Scientist: The target is the ERCC4 domain of the crossover junction endonuclease Mus81 from Emericella nidulans.

Target sequence: QLILDTREVRTSKDRDYISNELIRKGITPEVRALEVGDTMWVAKFHDPTFLRKYGEEGDEIMLDWIVERKRLDDLIGSIKDGRFHEQKFRLRRSGIKNVIYLIEEFA

Starting minibinder: SDDEIVKNIGGNVAILDDGTIIIFRGLKPPNLLKVVRSMPPEIGSHLLQYLLVLVELKPPKTPEEKAAAAKLKADEKEYKKWRKNQ

Predicted structure:
């Protein structure tokens, strides 16, 4: 299950546009507030007892892929002030193994 | 097919020493297909469709965006310089 962050907004568009285009392409995203990243994925289980065998609660487990969208100018600024490395380190320390930065040329 | 989708997306892909993937838009990046094939199939498919939606999302250029062309070129130059040192 693809998860989109509620803060995923462009100035001339909203997240409903991205969600609707994904639905048109056969992908139904779930929108929720994410602490980190703009998109992530979860595995969902129809049998809630499966996860209880492993000490987990609920019907989903977070997969270790995340996408962060970043403007080119924000990337350059974050490199210069050290925020880029700090963000990467924080994501990896939280257990996210695979980090993808998608660089956009402007807002 | 994935090959056709990658052609429509375009872009340049960099993989840093720590495995971080950076996707910067451009023409026909051979590494994007390689990256997608290294992912779980469903996640890779979702990534390609998400990228395609973002490519199709093109706002009209404003006078401010046209005036910012020199800054964009400078930022691209700084990114390329930084990437060489990674």
């Amino acid at each position: 299950q693809l998860i989109l962050d509620t803060r995923e907004v462009r100035t001339s568009k909203d997240r409903d546009y991205i969600s609707n285009e994904l639905i048109r392409k056969g992908i139904t995203p779930e929108v929720r507030a994410l602490e980190v990243g703009d998109t992530m994925w979860v595995a969902k289980f129809h049998d809630p007892t499966f996860l209880r065998k492993y000490g987990e609660e609920g019907d989903e487990i977070m997969l270790d892929w995340i996408v962060e969208r970043k403007r080119l100018d924000d990337l350059i600024g974050s490199i210069k002030d050290g925020r880029f490395h700090e963000q990467k380190f924080r994501l990896r320390r939280s257990g996210i193994k695979n980090v993808i930065y998608l660089i956009e040329e402007f807002a | 097919s994935d090959d056709e989708i990658v052609k429509n997306i375009g872009g340049n892909v960099a993989i840093l020493d720590d495995g971080t993937i950076i996707i910067f838009r451009g023409l026909k990046p051979p590494n994007l297909l390689k990256v997608v094939r290294s992912m779980p199939p469903e996640i890779g498919s979702h990534l390609l469709q998400y990228l395609l939606v973002l490519v199709e999302l093109k706002p009209p250029k404003t006078p401010e965006e046209k005036a910012a062309a020199a800054k964009l070129k400078a930022d691209e130059k700084e990114y390329k310089k930084w990437r060489k040192n990674q």

All structures and effects on binding here are computed predictions, not measurements.

What does Ile22Arg + His46Gln + Gln49Ala + Asp75Glu do to the binder?

Colleague: It is predicted to be neutral, so the starting design remains our template. Gln46 keeps histidine's hydrogen bond to target Trp41, while positions 22, 49 and 75 give up most of their contact. The binder shifts and finds new packing on target Ile76 and Ile79, which may compensate.

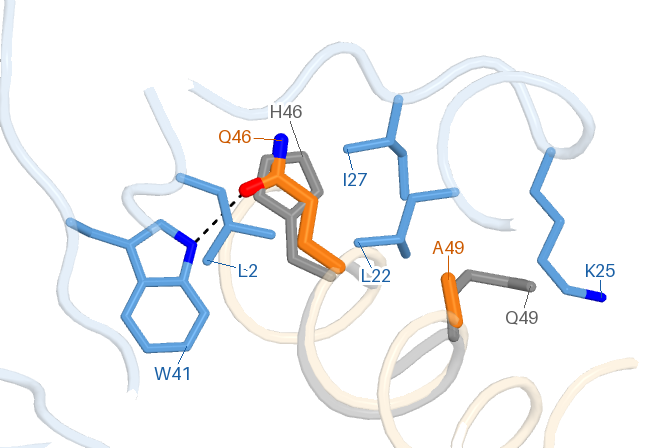
His46Gln and Gln49Ala near target Leu22, Lys25, Ile27 and Trp41, with old side chains gray, new ones orange and target residues blue. The close-ups each come from a single predicted structure, whose polar contacts are dashed; the text counts only contacts that most of the models share.

Scientist: And Ile21Val + Asp75Tyr?

Colleague: That mutant is predicted to be deleterious. Strand position 21 keeps its backbone hydrogen bonds to target Val99 and Tyr101, but the shorter valine no longer reaches Ile100. Tyr75 loses aspartate's contacts with target Leu72 and Ile76. Either loss could matter.

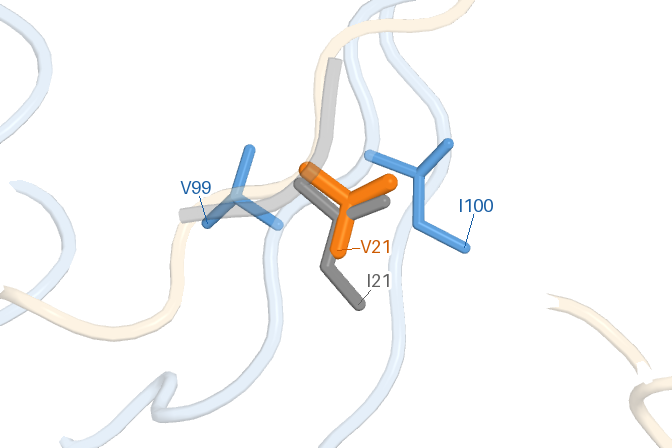
Ile21Val beside target Val99 and Ile100.

Scientist: What about Ile23Lys + Arg25Tyr, on the same strand?

Colleague: Also deleterious, by prediction. Tyr25 forms hydrogen bonds to target Arg69 and Glu104, where arginine made only glancing contact. Lys23 preserves the backbone pairing but loses target Ile100, and its charge probably suits this hydrophobic patch poorly.

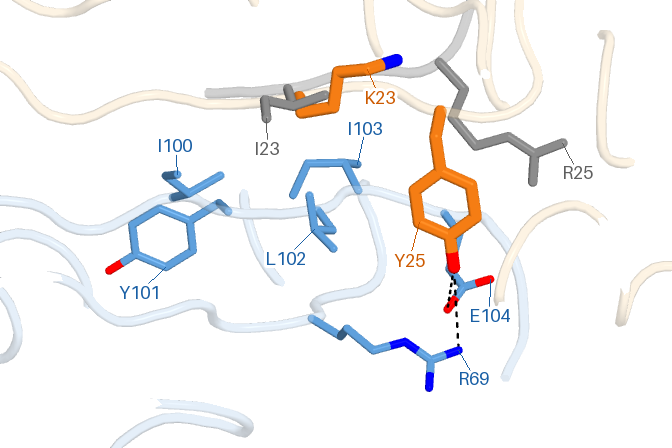
Ile23Lys and Arg25Tyr with target Arg69 and Ile100 through Glu104.

Scientist: How does Arg25Tyr fare alone?

Colleague: It is predicted to be neutral. The ring lies against target Leu102, Ile103 and Glu104, but binder Tyr50 loses its hydrogen bond to target Glu8. This points to Lys23 as the previous mutant's liability.

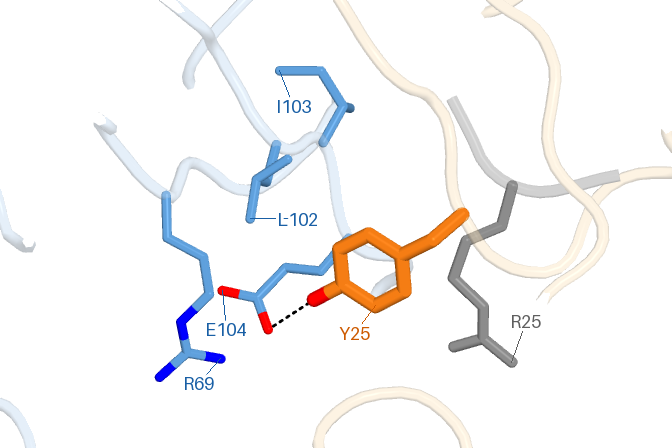
Arg25Tyr with target Arg69, Leu102, Ile103 and Glu104.

Scientist: Take Ile22Glu + Ile23Met + His46Phe + Trp82Ile.

Colleague: The predicted effect is deleterious. Both strand positions keep their partners. Phe46 still rests on target Trp41 but cannot hydrogen-bond to it, and Ile82, in the fourth helix, trades target Phe84 for Lys80. No single substitution can be blamed.

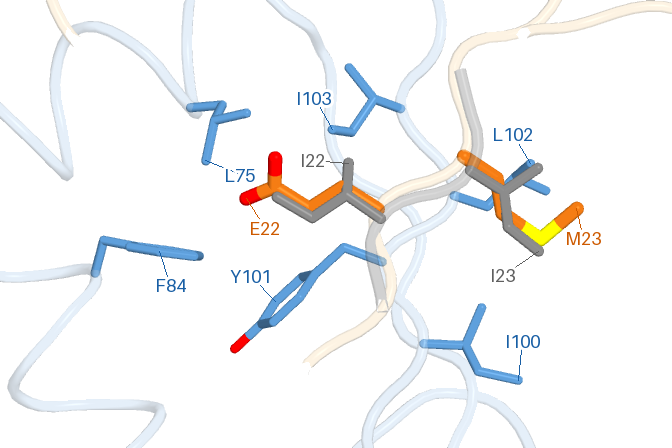
Ile22Glu and Ile23Met near target Leu75, Phe84 and Ile100 through Ile103.

Scientist: And Gln49Thr + Trp82Tyr?

Colleague: This pair is predicted to be deleterious. Thr49, in the third helix, retains target Lys25 and Ile27 and adds Leu22. Tyr82 loses target Phe84, as isoleucine did, so tryptophan's larger ring may be useful, though neither mutant isolates it.

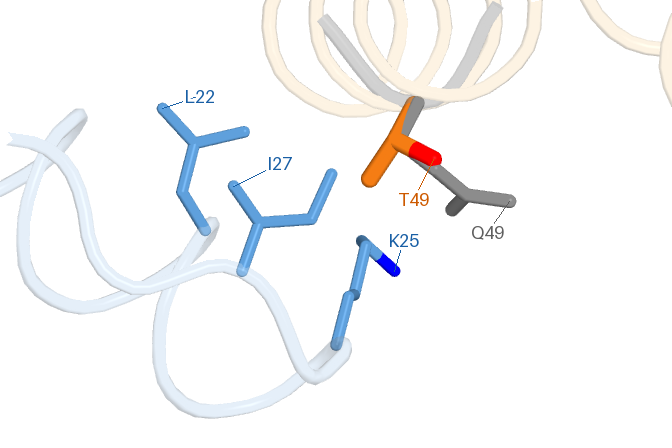
Gln49Thr beside target Leu22, Lys25 and Ile27.

Scientist: What happens with Thr20Phe + Ile23Trp + Met39Val + Glu65Tyr?

Colleague: The prediction is neutral, although the binder moves. Phe20 loses threonine's hydrogen bond to target Arg92 and instead pairs its backbone with target Val99 and Tyr101, suggesting the strand has slipped. Trp23 now faces target Leu72 and Leu75. Val39 stays on target Trp65, while Tyr65 leaves target Phe106.

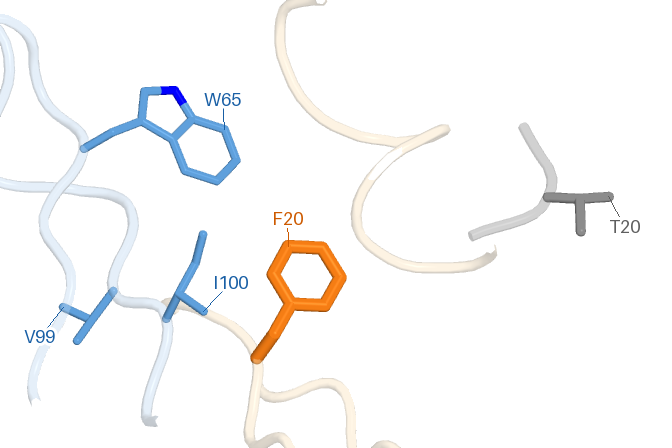
Thr20Phe near target Trp65, Val99 and Ile100, with the old binder overlaid on the new pose.

Scientist: How about Glu65Phe + Asp75Ile, in the fourth helix?

Colleague: They are predicted to be deleterious together. Phe65 meets target Phe106 just as glutamate did, while Ile75 loses target Leu72 and Ile76. Neither hydrophobic side chain finds a new partner.

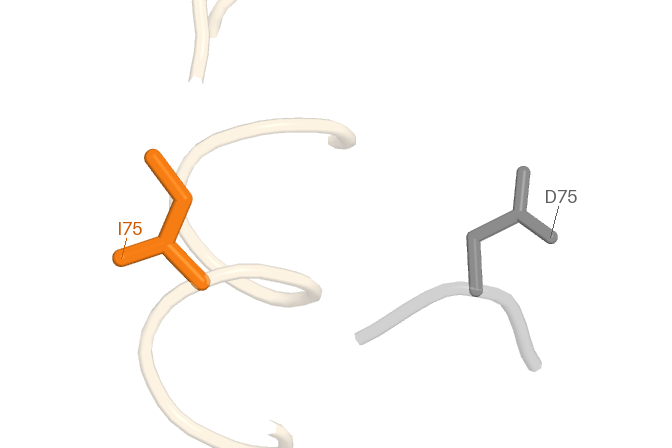
Asp75Ile, with the old binder overlaid on the new pose and no target residue close enough to draw.

Scientist: And Glu56Asn?

Colleague: Neutral, in the prediction. Binder Glu56 forms a salt bridge with target Lys25 but sits near the like charge of target Glu21. Asparagine removes both attraction and repulsion, which may cancel.

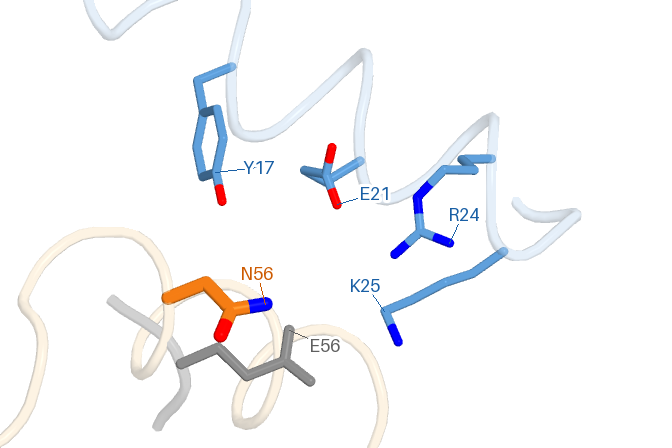
Glu56Asn with target Tyr17, Glu21, Arg24 and Lys25.

Scientist: What does Gln49Ala do by itself?

Colleague: It is predicted to be beneficial, and this mutant becomes the template. Glutamine lay against target Lys25 and Ile27, whereas alanine only grazes them, so local contacts don't explain the gain. Elsewhere, the binder's first helix settles onto target Ile79 and Phe84. In the first mutant, the accompanying substitutions may have masked the benefit.

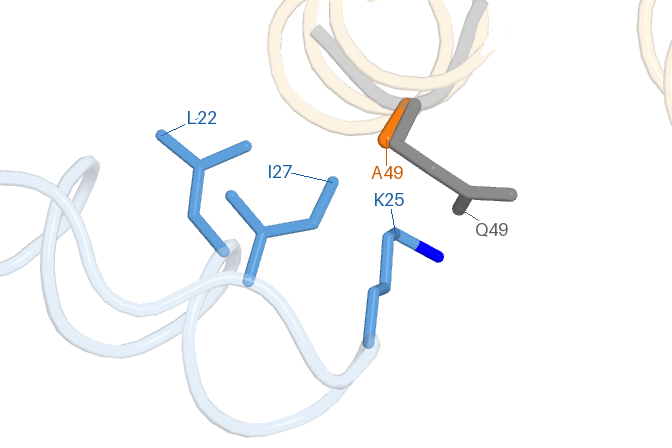
Gln49Ala beside target Leu22, Lys25 and Ile27.

Scientist: On that template, what about Pro40Met + Glu56Gln?

Colleague: The combination is predicted to be deleterious. Gln56 exchanges its salt bridge for hydrogen bonds to target Tyr17 and Glu21. Met40 only brushes target Trp65, where proline packed, and losing proline's rigidity might also loosen that binder loop.

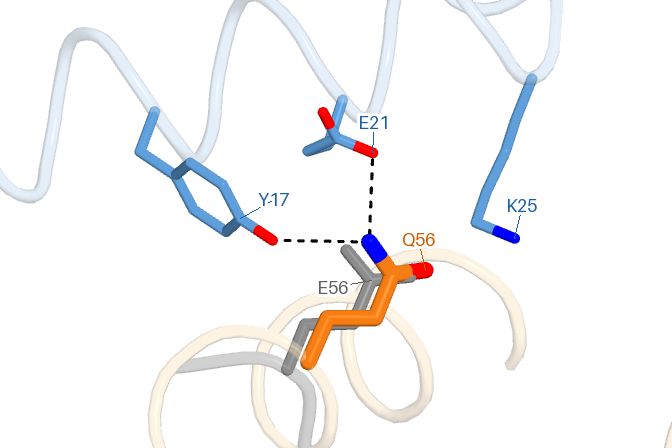
Glu56Gln with target Tyr17, Glu21 and Lys25.

Scientist: And Asp2Met + Leu54Glu?

Colleague: That is predicted to be strongly deleterious, and no reliable bound arrangement emerges. In the template, Asp2 touches target Ile79, and Leu54 rests on target Arg69. Glutamate might seem a match for arginine, but burying a charge in leucine's place could be costly. Without trustworthy new contacts, the cause stays open.

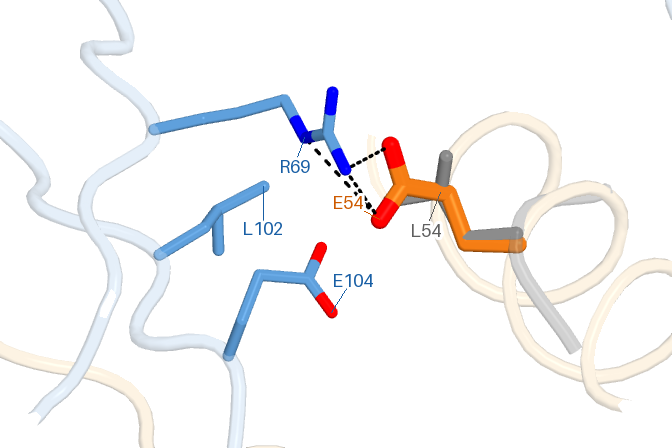
Leu54Glu near target Arg69, Leu102 and Glu104.

Scientist: Consider Arg25Tyr + Lys34Glu + Ser38Lys + Glu76Tyr.

Colleague: This set is predicted to be beneficial, and all four join the template. Tyr25 gives up arginine's salt bridge to target Glu104 but escapes the like charge of target Arg69. It covers target Leu102 through Glu104 and extends backbone pairing to Glu105. Binder positions 34 and 38 make no lasting target contact, and Tyr76 makes very little. Since Arg25Tyr alone was neutral on the earlier template, it cannot take sole credit.

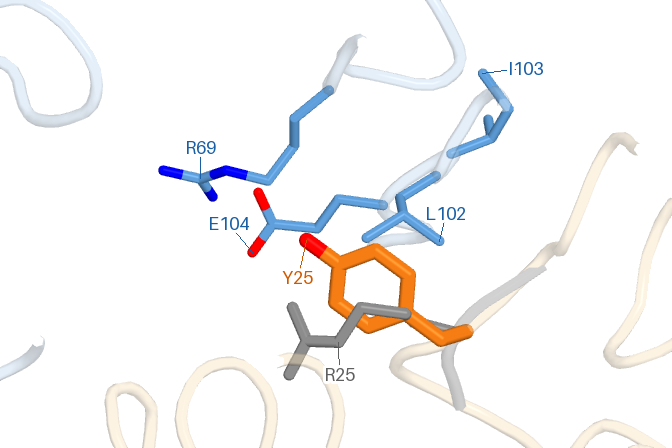
Arg25Tyr against target Arg69, Leu102, Ile103 and Glu104.

Scientist: What of Val53Ile + Leu57Ser, in the third helix?

Colleague: A slightly beneficial effect is predicted, and both are carried forward. The larger Ile53 keeps valine's contacts with target Ile18, Glu21, Leu22 and Lys25 and also reaches Tyr17. Ser57 stays against target Tyr17 and adds a backbone-mediated hydrogen bond with target Arg10. Either could supply the small gain.

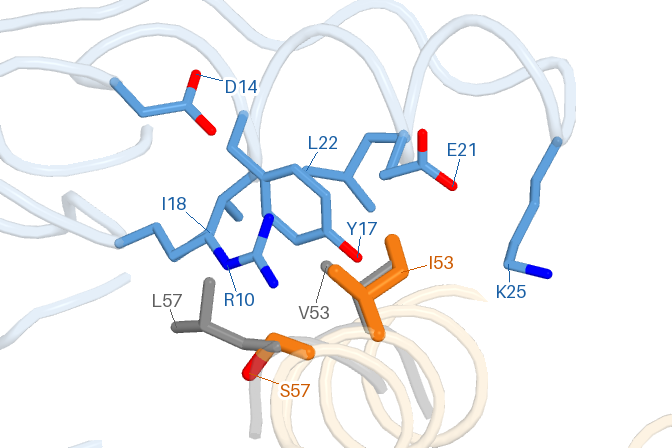
Val53Ile and Leu57Ser with target Arg10, Tyr17, Ile18, Glu21, Leu22 and Lys25.

Scientist: And His46Met?

Colleague: It is predicted to be deleterious. Methionine keeps target Leu2 and Ile27 and adds Phe45, but loses both the packing and the hydrogen bond with target Trp41. That bond probably matters: glutamine kept it in a neutral mutant, and phenylalanine lacked it in a deleterious one.

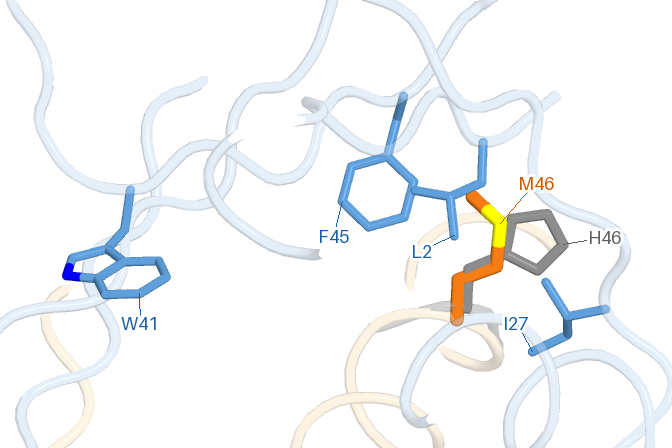
His46Met among target Leu2, Ile27, Trp41 and Phe45.

Scientist: How does Asp18Gln + Glu56Tyr compare?

Colleague: It is predicted to be neutral, leaving the template unchanged. Loop position 18 loses its salt bridges to target Lys88 and Arg92, but binder Asp17 takes them over, which likely cushions the change. Position 56 hardly engages the target before or after.

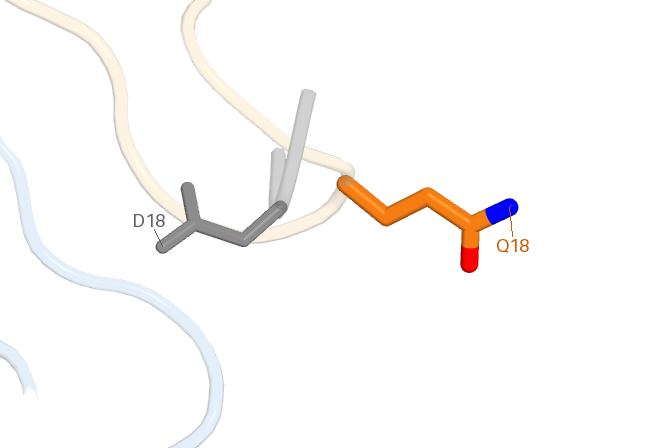
Asp18Gln, with the old binder overlaid on the new pose and no target residue near enough to show.

Scientist: Which design is best overall?

Colleague: The one carrying Arg25Tyr + Lys34Glu + Ser38Lys + Gln49Ala + Val53Ile + Leu57Ser + Glu76Tyr. It is predicted to be far better than the start, with a confidently modelled interface.

Its sequence: SDDEIVKNIGGNVAILDDGTIIIFYGLKPPNLLEVVRKMPPEIGSHLLAYLLILVESKPPKTPEEKAAAAKLKADYKEYKKWRKNQ

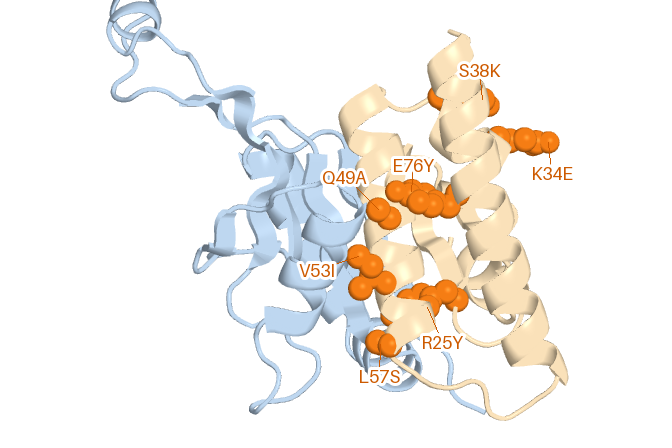
The final complex, with the target pale blue, the binder pale orange and side chains that differ from the start as orange spheres.

Scientist: So what does this target want from a binder?

Colleague: The predictions favor a strand, binder residues 20 to 25, that pairs its backbone with target Val99 through Glu105 and carries hydrophobic or aromatic side chains at 21 to 25. An acidic residue in the preceding loop suits target Lys88 and Arg92, and binder Met39 and Pro40 cover target Trp65.

Along the binder's third helix, they favor a side chain at 46 that can hydrogen-bond to target Trp41, a small alanine at 49, and aliphatic residues at 53 and 54, with Tyr50 reaching target Glu8. Position 56 is fairly tolerant.

The clearest things to avoid are lysine at binder position 23 and methionine at 46. Glutamate at 54, valine at 21 and replacements for Pro40 or Trp82 are also suspect, though each appears only alongside other substitutions.